User: Which surface of the target does the binder cover? The target is a sulfurtransferase from Arcobacteraceae, possibly just one domain: MNELVDLQPRIVEKMINDNIVMIDVRREEEWKRTGLIKNSHLLTFFDDNGEYNLEDWMNKFEKLVTSKDQTFILICARGNRTRTIGNYLISQDYKNTSHLFGGMVLWQQELRETTKYEA

The starting design is an 84-residue minibinder: MKPFRGATAAQLVRYLRNAARSEFPNPRNRRRVEREVRRALRRRDRRALERLATLMFLYPLLQLARNGDEPVDDDGFWDFLRAR

Predicted complex (target, then binder):
């Protein structure tokens, strides 16, 4: 039975240049505040009002992750949004769903590199 | 909104067990989810499984949207379920 994989920041860091799709689900304000992990795709899940459109988000997600067997990494601030989203994606048969354990908060606490978000 | 439209009973049960393990730190609540899953299976009630899975997906998202990025209060889930 497939389960969401928790990836420690040190492991994700080693994967940055491996052509693995990474998806940051945070809001633009959060990207400006912290920066990004290099090569992340940006696909906001909750808008500024705390609302989401699952069908629209999934349509855009499916353009980034085109096979149910494709490995990809979800990123949010603390790993909580990506845990919930990731469990859903597992239920939709995305067998190789993973997320950044501890999110960008842990990433920064471990002094790992970020890139600047340019609006 | 139908996040599990078309899902089989097996897919719904798999989701419910995975979500309970990862979202519900209180083992009492995880056991309660398992009891509800088994009840729905005995009754062959796929719609009850889909409803439970939908609410197990929506509740953490609602908490995250309302309270920022704080841990989910899984004890409150049952009040959320009853209100629906």
């Amino acid at each position: 039975m497939n389960e969401l994989v928790d990836l420690q920041p040190r492991i994700v860091e080693k994967m940055i240049n491996d052509n693995i799709v990474m998806i940051d689900v945070r809001r633009e304000e959060e990207w400006k505040r912290t920066g990004l992990i290099k090569n992340s795709h940006l696909l906001t899940f909750f808008d500024d009002n705390g609302e989401y459109n699952l069908e629209d988000w999934m349509n855009k997600f499916e353009k980034l992750v085109t096979s149910k067997d494709q490995t990809f990494i979800l990123i949010c601030a603390r790993g909580n949004r990506t845990r919930t989203i990731g469990n859903y994606l597992i239920s939709q048969d995305y067998k190789n769903t993973s997320h950044l354990f501890g999110g960008m908060v842990l990433w920064q606490q471990e002094l790992r590199e970020t890139t600047k978000y340019e609006a | 909104m139908k996040p599990f439209r078309g899902a089989t009973a097996a897919q719904l049960v798999r989701y419910l067990r995975n979500a309970a393990r990862s979202e519900f730190p209180n083992p009492r609540n995880r056991r309660r989810v398992e009891r509800e899953v088994r009840r729905a299976l005995r009754r062959r009630d796929r719609r009850a499984l889909e409803r439970l899975a939908t609410l197990m997906f929506l509740y953490p998202l609602l908490q995250l949207a309302r309270n920022g990025d704080e841990p989910v209060d899984d004890d409150g889930f049952w009040d959320f379920l009853r209100a629906r």

Model: It covers the target's helical face from N80 to S91, plus a neighbouring hydrophobic patch of F45, F46, Y52 and L54. The binder's first helix runs along the face, its third helix lies over the patch, and its N-terminal loop meets target Y88. All structures and outcomes here are computed predictions, untested by experiment.

User: What's the effect of the binder mutation P3→A on binding?

Model: Negative, and strongly so in the prediction. Binder P3 lies against target Y88 and hydrogen-bonds to it through the backbone. Alanine keeps the bond but loses the packing. Proline also stiffens a loop, which may matter here. The starting design remains the incumbent, the best so far.

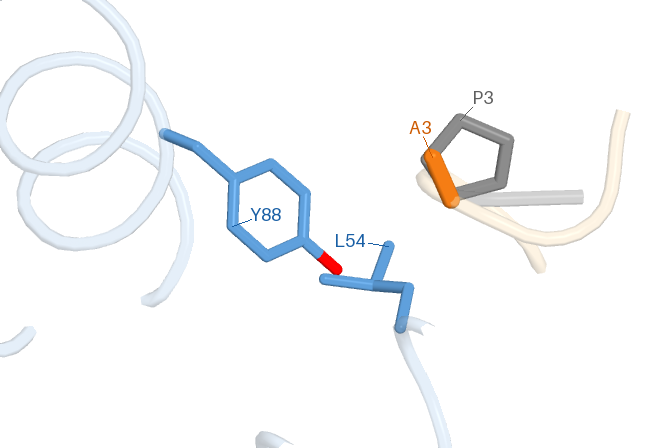
P3→A near target L54 and Y88, with the old side chain gray, the new one orange and target residues blue. Here and below, any dashes link polar atoms that lie close in one sampled model; a bond that most other predictions lack is treated as absent in the text.

User: What happens to binding when the binder carries A10→E/E36→L/D73→N?

Model: It is predicted to improve, making this mutant the incumbent. None of these positions touches the target consistently, before or after. However, binder R14 now rests against target I90 and hydrogen-bonds to the backbone of I90 and S91. The benefit is presumably indirect and can't be assigned to one mutation.

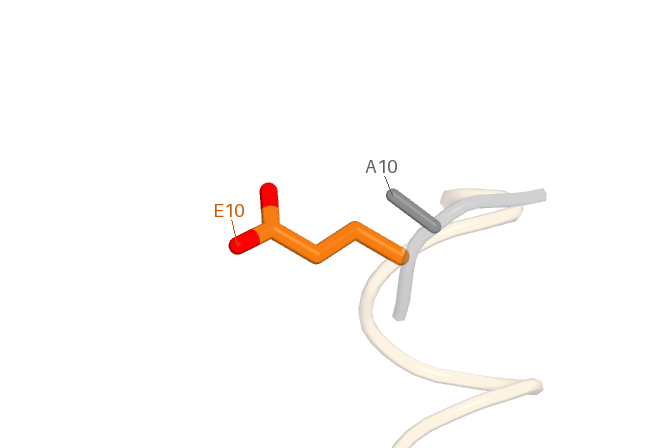
A10→E, with no target residue close enough to draw.

User: Does the L61→I mutant bind less or more avidly than the incumbent?

Model: Less avidly, by the prediction, so leucine stays. Both side chains, on the binder's third helix, nestle against target F45, F46, Y52 and T84, so the contacts don't explain the drop. Isoleucine branches closer to the backbone and may suit the pocket or the helix less well.

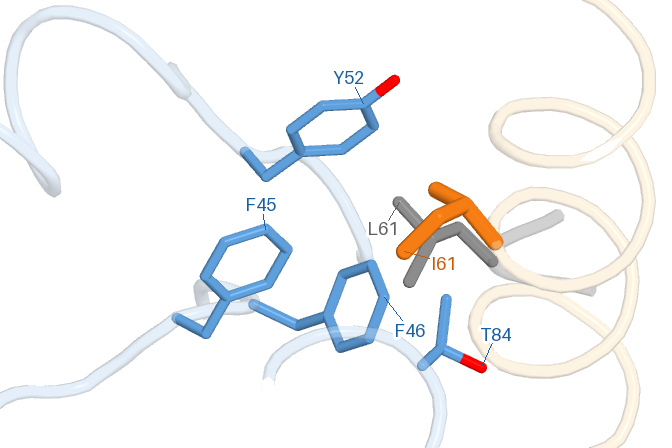
L61→I among target F45, F46, Y52 and T84.

User: Does P3→A/Q11→R/N73→D lose or gain affinity?

Model: It loses a great deal of predicted affinity. In the first helix, R11 swaps glutamine's hydrogen bond to target D93 for a salt bridge and also engages target S91, but binder R14 lets go of target I90 and S91. Position 73 still makes no lasting contact. P3→A is already costly alone, yet here alanine keeps both the bond and the packing with target Y88, so lost packing is unlikely to be its whole problem.

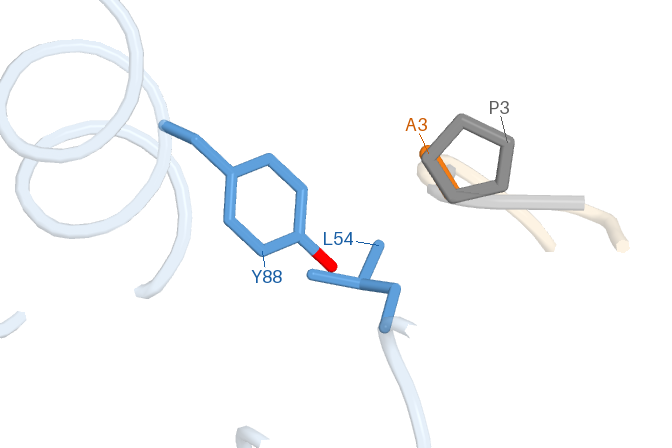
P3→A in the triple mutant, near target L54 and Y88.

User: Is F4→L a better binder than the incumbent?

Model: No, it's predicted to be far poorer. F4, in the binder's N-terminal loop, leans on target Y88, and with leucine the binder can't be placed reliably. Leucine is hydrophobic too, so the size or flatness of the aromatic ring probably matters.

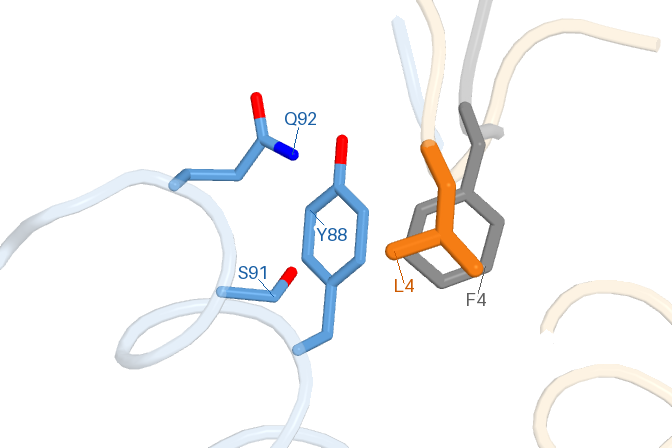
F4→L near target Y88, S91 and Q92.

User: What's the effect of L62→A/L81→R?

Model: Positive, as predicted, and both mutations carry forward. These positions, in the binder's third and fourth helices, have no persistent target contact in either form. Elsewhere, binder E23 gains a hydrogen bond to target N87 and binder D69 bonds to the backbone of target A77 and G79, while binder S22 loses a backbone bond to target R83. The pair may subtly adjust how the binder sits.

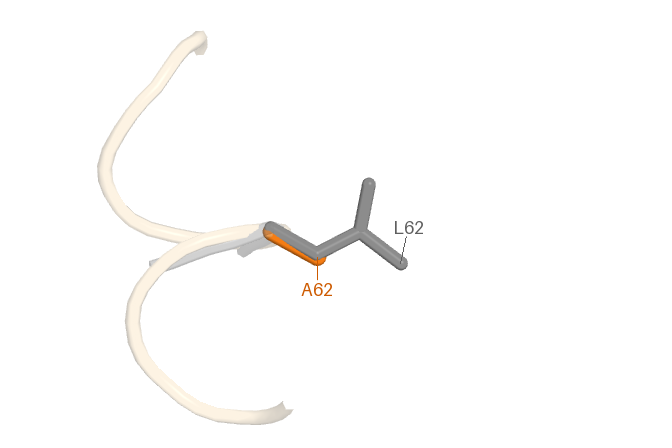
L62→A, with no target residue within drawing range.

User: What happens to binding with L61→R?

Model: It is expected to deteriorate sharply. Arginine still reaches target F46 and Y52 but gives up F45 and T84. Binder F57 slides from target L54 to Y52, and binder L64 comes off target F46. A long, charged side chain seems ill suited to this aromatic pocket.

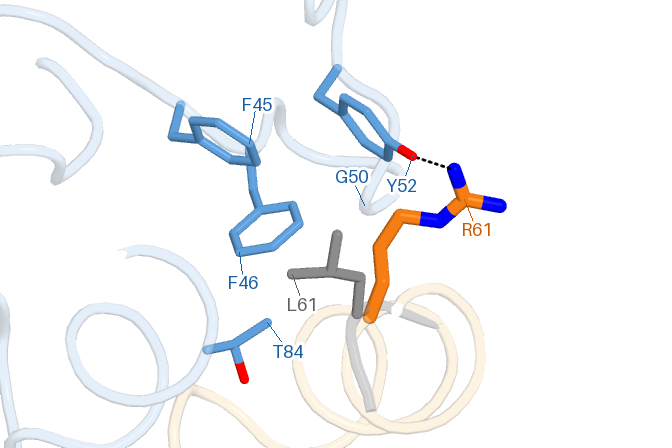
L61→R with target F45, F46, G50, Y52 and T84.

User: Does L61→W bind less or more avidly?

Model: Much less avidly in the prediction. Tryptophan touches target F46 and R81, abandoning F45, Y52 and T84, and the binder shifts. Binder F57 and L58 move onto target Y52, while binder M1 and F57 leave target L54. The ring is probably too bulky for the space leucine fills.

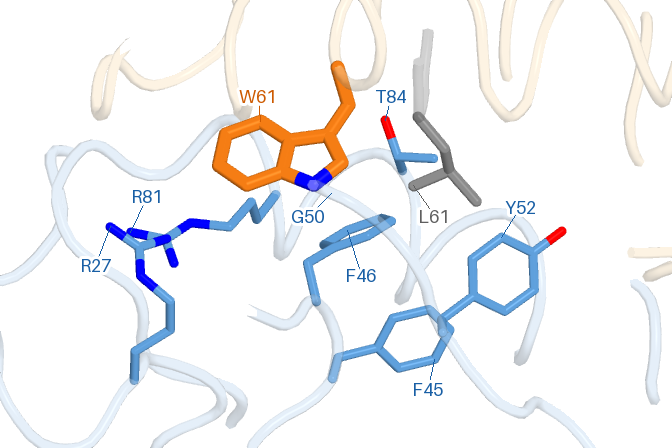
L61→W with target R27, F45, F46, G50, Y52, R81 and T84.

User: Does L64→Q lose or gain affinity?

Model: It loses heavily in computed affinity. L64, a helical turn beyond L61, sits against target F46, N80 and R81. Glutamine keeps F46 and R81 and hydrogen-bonds to target T84 and the N80 backbone. Binder E23 gains a salt bridge to target R83 but stops packing against T84, and binder R14 leaves target I90. The new bonds probably don't repay the cost of burying a polar amide.

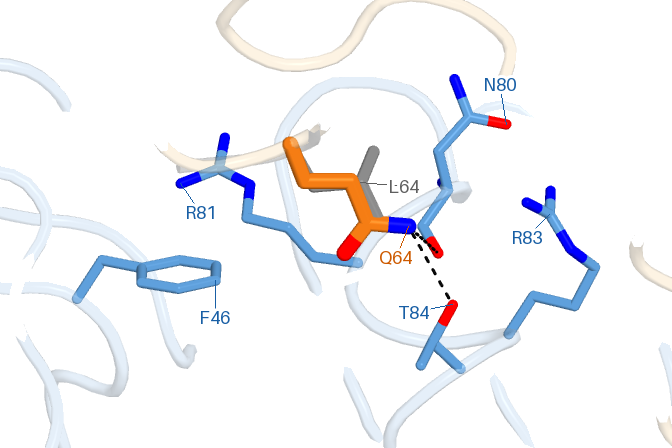
L64→Q with target F46, N80, R81, R83 and T84.

User: Is R14→N/F57→M/D69→E a better binder?

Model: No, the prediction is far poorer, with no trustworthy placement. In the incumbent, R14 grips target I90, S91 and D93, and F57 covers target L54, T84 and Y88. D69, in the loop after the third helix, bonds to the target backbone from A77 to R81 and pairs with R81's charge. Glutamate may be too long for that niche, but any of these mutations could be responsible.

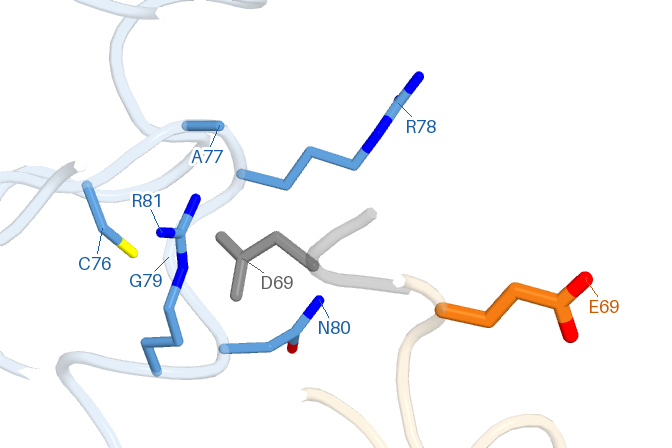
D69→E, overlaid on the incumbent's pose, beside target C76 through R81.

User: What's the effect of F4→A/S22→E/R66→A?

Model: Negative, with a large predicted loss and no dependable binding arrangement. The mutant removes F4's ring from target Y88, replaces the small S22 that touches target R83 and bonds to N87, and removes R66's bond to the target N49 backbone. Given the F4→L result, losing the ring could suffice, so the other mutations can't be judged.

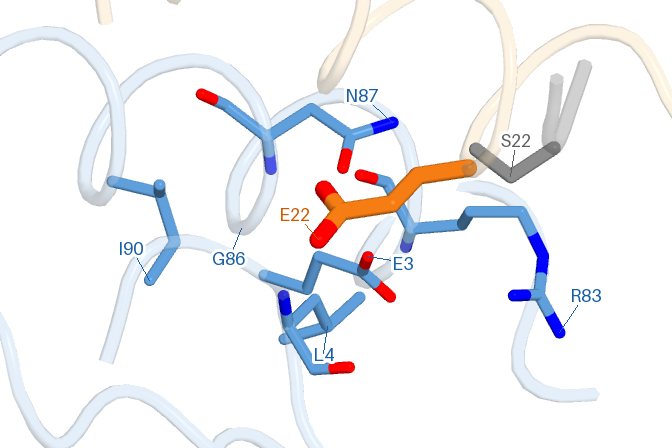
S22→E, overlaid on the incumbent's pose, near target E3, L4, R83, G86, N87 and I90.

User: What happens to binding with A65→G?

Model: It is predicted to stay about level, so the incumbent stands. Alanine's methyl group, on the third helix, touches target F46 and G50. Glycine loses that and makes a backbone hydrogen bond to target R27. Either the exchange is even or the methyl contributes little.

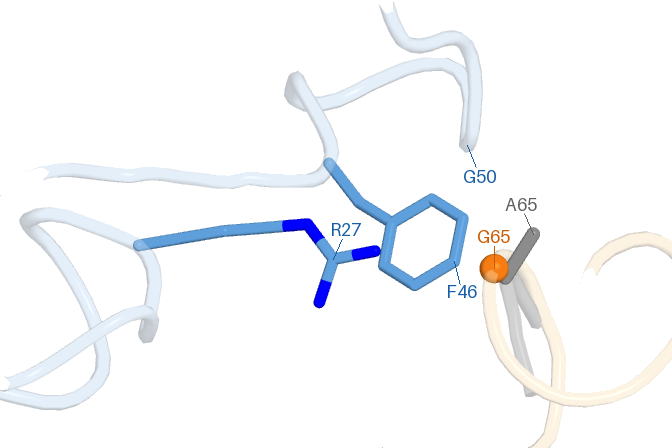
A65→G near target R27, F46 and G50.

User: Does N18→Q/S22→A/D69→E bind less or more avidly?

Model: Far less avidly in the prediction, which yields no convincing complex. In the incumbent's first helix, N18 bonds to the target N2 backbone and S22 to target N87. The mutant lengthens the former, strips the latter's hydroxyl, and lengthens D69 at the target's A77–R81 stretch. Both mutants containing D69→E fare badly, which casts suspicion on it without isolating it.

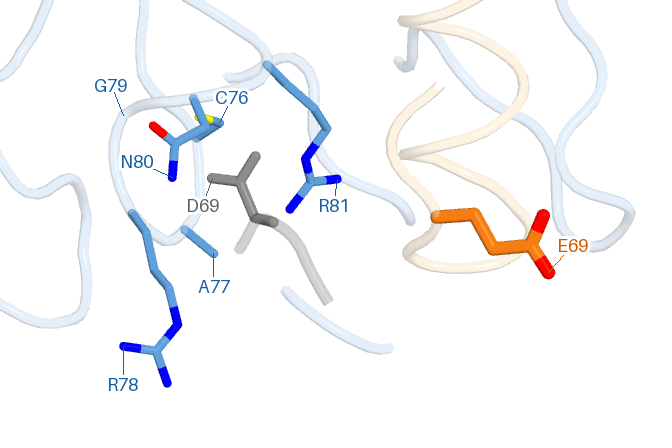
D69→E in this mutant, superimposed on the incumbent's pose, with target C76 through R81.

User: Does P60→L lose or gain affinity?

Model: It gains predicted affinity and becomes the incumbent. Either residue only grazes target T84. Binder L64 now packs against T84 and binder Q11 against target D93, although binder D69 loses its bonds to the target's A77–G79 backbone. Proline disrupts helical hydrogen bonding, so leucine may let the third helix seat better.

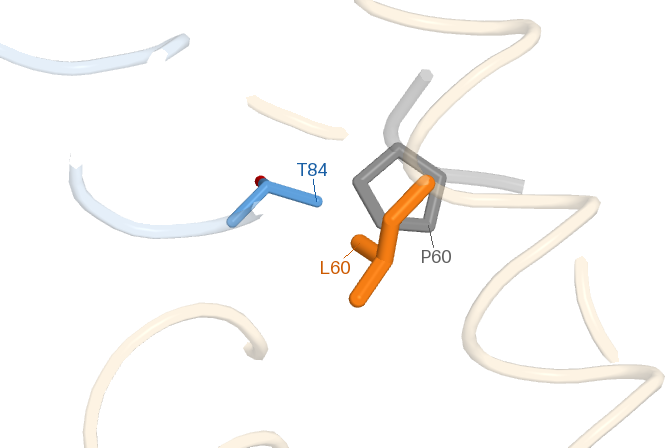
P60→L beside target T84.

User: Is M1→A/R14→L a better binder?

Model: No, they're predicted to be on par, and the mutations aren't kept. Binder M1's contacts with target Y52 and L54 disappear. L14 gives up arginine's backbone bonds and its salt bridge to target D93, but lies against target N2 and I90. Hydrophobic contact may be compensating for those polar links.

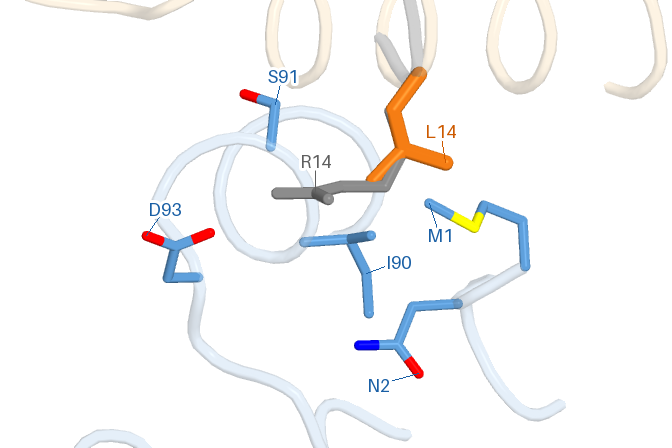
R14→L near target M1, N2, I90, S91 and D93.

User: What's the effect of R21→Y/E23→M/F57→V?

Model: Negative, by a wide predicted margin. Y21 loses the salt bridge to target E3. M23 keeps target R83 but can't make glutamate's hydrogen bonds to T84 and N87. V57 leaves target L54 and T84 and only brushes Y88. Binder R14 also loses its bonds to the target backbone. These losses may add up, and none is isolated.

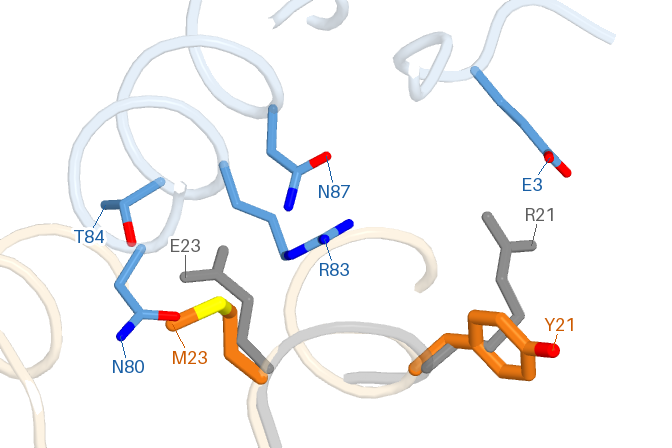
E23→M and R21→Y with target E3, N80, R83, T84 and N87.

User: What happens to binding with Y15→F/F57→I/A65→K?

Model: It is expected to stay roughly level, leaving the incumbent in place. F15 covers target N87, Y88 and S91 as tyrosine does, suggesting the hydroxyl is dispensable. I57 retains only target Y88, and K65 makes just glancing contact with target F46 and G50. So phenylalanine at 57 isn't essential, at least in this combination.

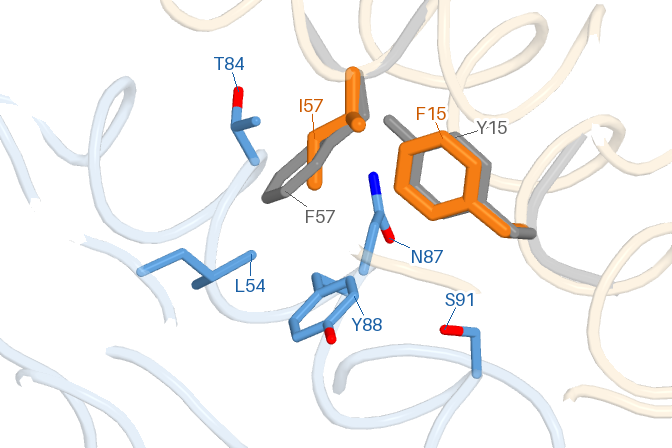
Y15→F and F57→I with target L54, T84, N87, Y88 and S91.

User: Does R21→M bind less or more avidly?

Model: About equally avidly, as modelled, so arginine stays. Methionine loses the first helix's salt bridge to target E3 and finds no lasting replacement. That charge pair probably contributes little, as is common where water competes for both partners.

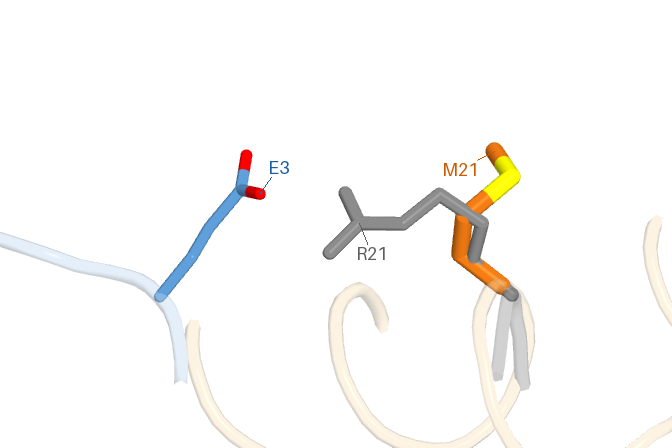
R21→M near target E3.

User: Does E23→Q lose or gain affinity?

Model: Neither to any clear degree in the prediction, and it isn't adopted. Glutamine keeps the packing against target R83 and T84 and the hydrogen bond to T84, while trading the N87 bond for one to the N80 backbone. Binder D69 regains bonds to the target's A77 and R78 backbone. Hydrogen bonding may matter more than charge at 23.

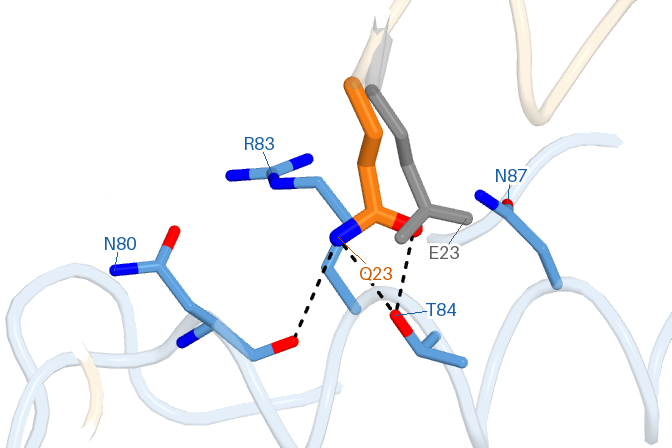
E23→Q with target N80, R83, T84 and N87.

User: Which design is best overall?

Model: The one carrying A10→E/E36→L/P60→L/L62→A/D73→N/L81→R: MKPFRGATAEQLVRYLRNAARSEFPNPRNRRRVERLVRRALRRRDRRALERLATLMFLYLLAQLARNGDEPVNDDGFWDFRRAR

It is predicted to bind far better than the start, with a confidently modelled interface. None of its mutations makes substantial target contact, so they probably work by shaping the binder.

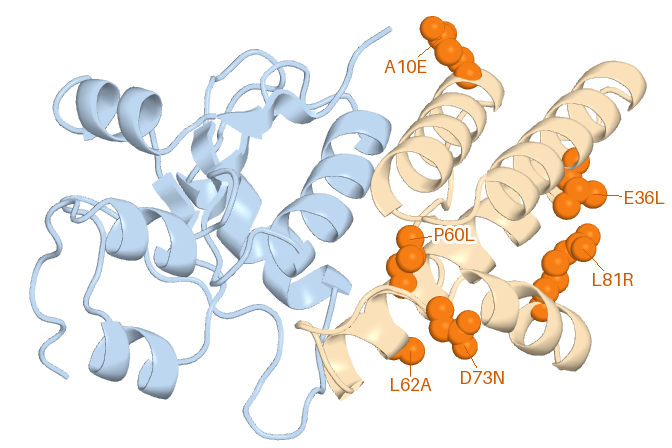
The final complex, with the target pale blue, the binder pale orange and side chains that differ from the start as orange spheres.

User: What does this target want from a binder?

Model: The predictions favor leucine at binder 61 and 64, over target F45, F46, Y52 and T84, and proline and phenylalanine at binder 3 and 4, against target Y88. They also favor leucine over proline at 60.

More tentatively, they support an aromatic ring at binder 15, a sizeable hydrophobic residue at 57, and glutamate or glutamine at 23 to bond with target T84. Binder N18, S22 and D69 are safest retained, though none is tested alone. Binder positions 1, 14, 21 and 65 appear more forgiving.

The changes to avoid are extra bulk, charge or branching near the backbone at binder 61, a polar amide at 64, alanine at 3, and loss of the ring at 4. On this surface, new hydrogen bonds and salt bridges are no guarantee of better predicted binding.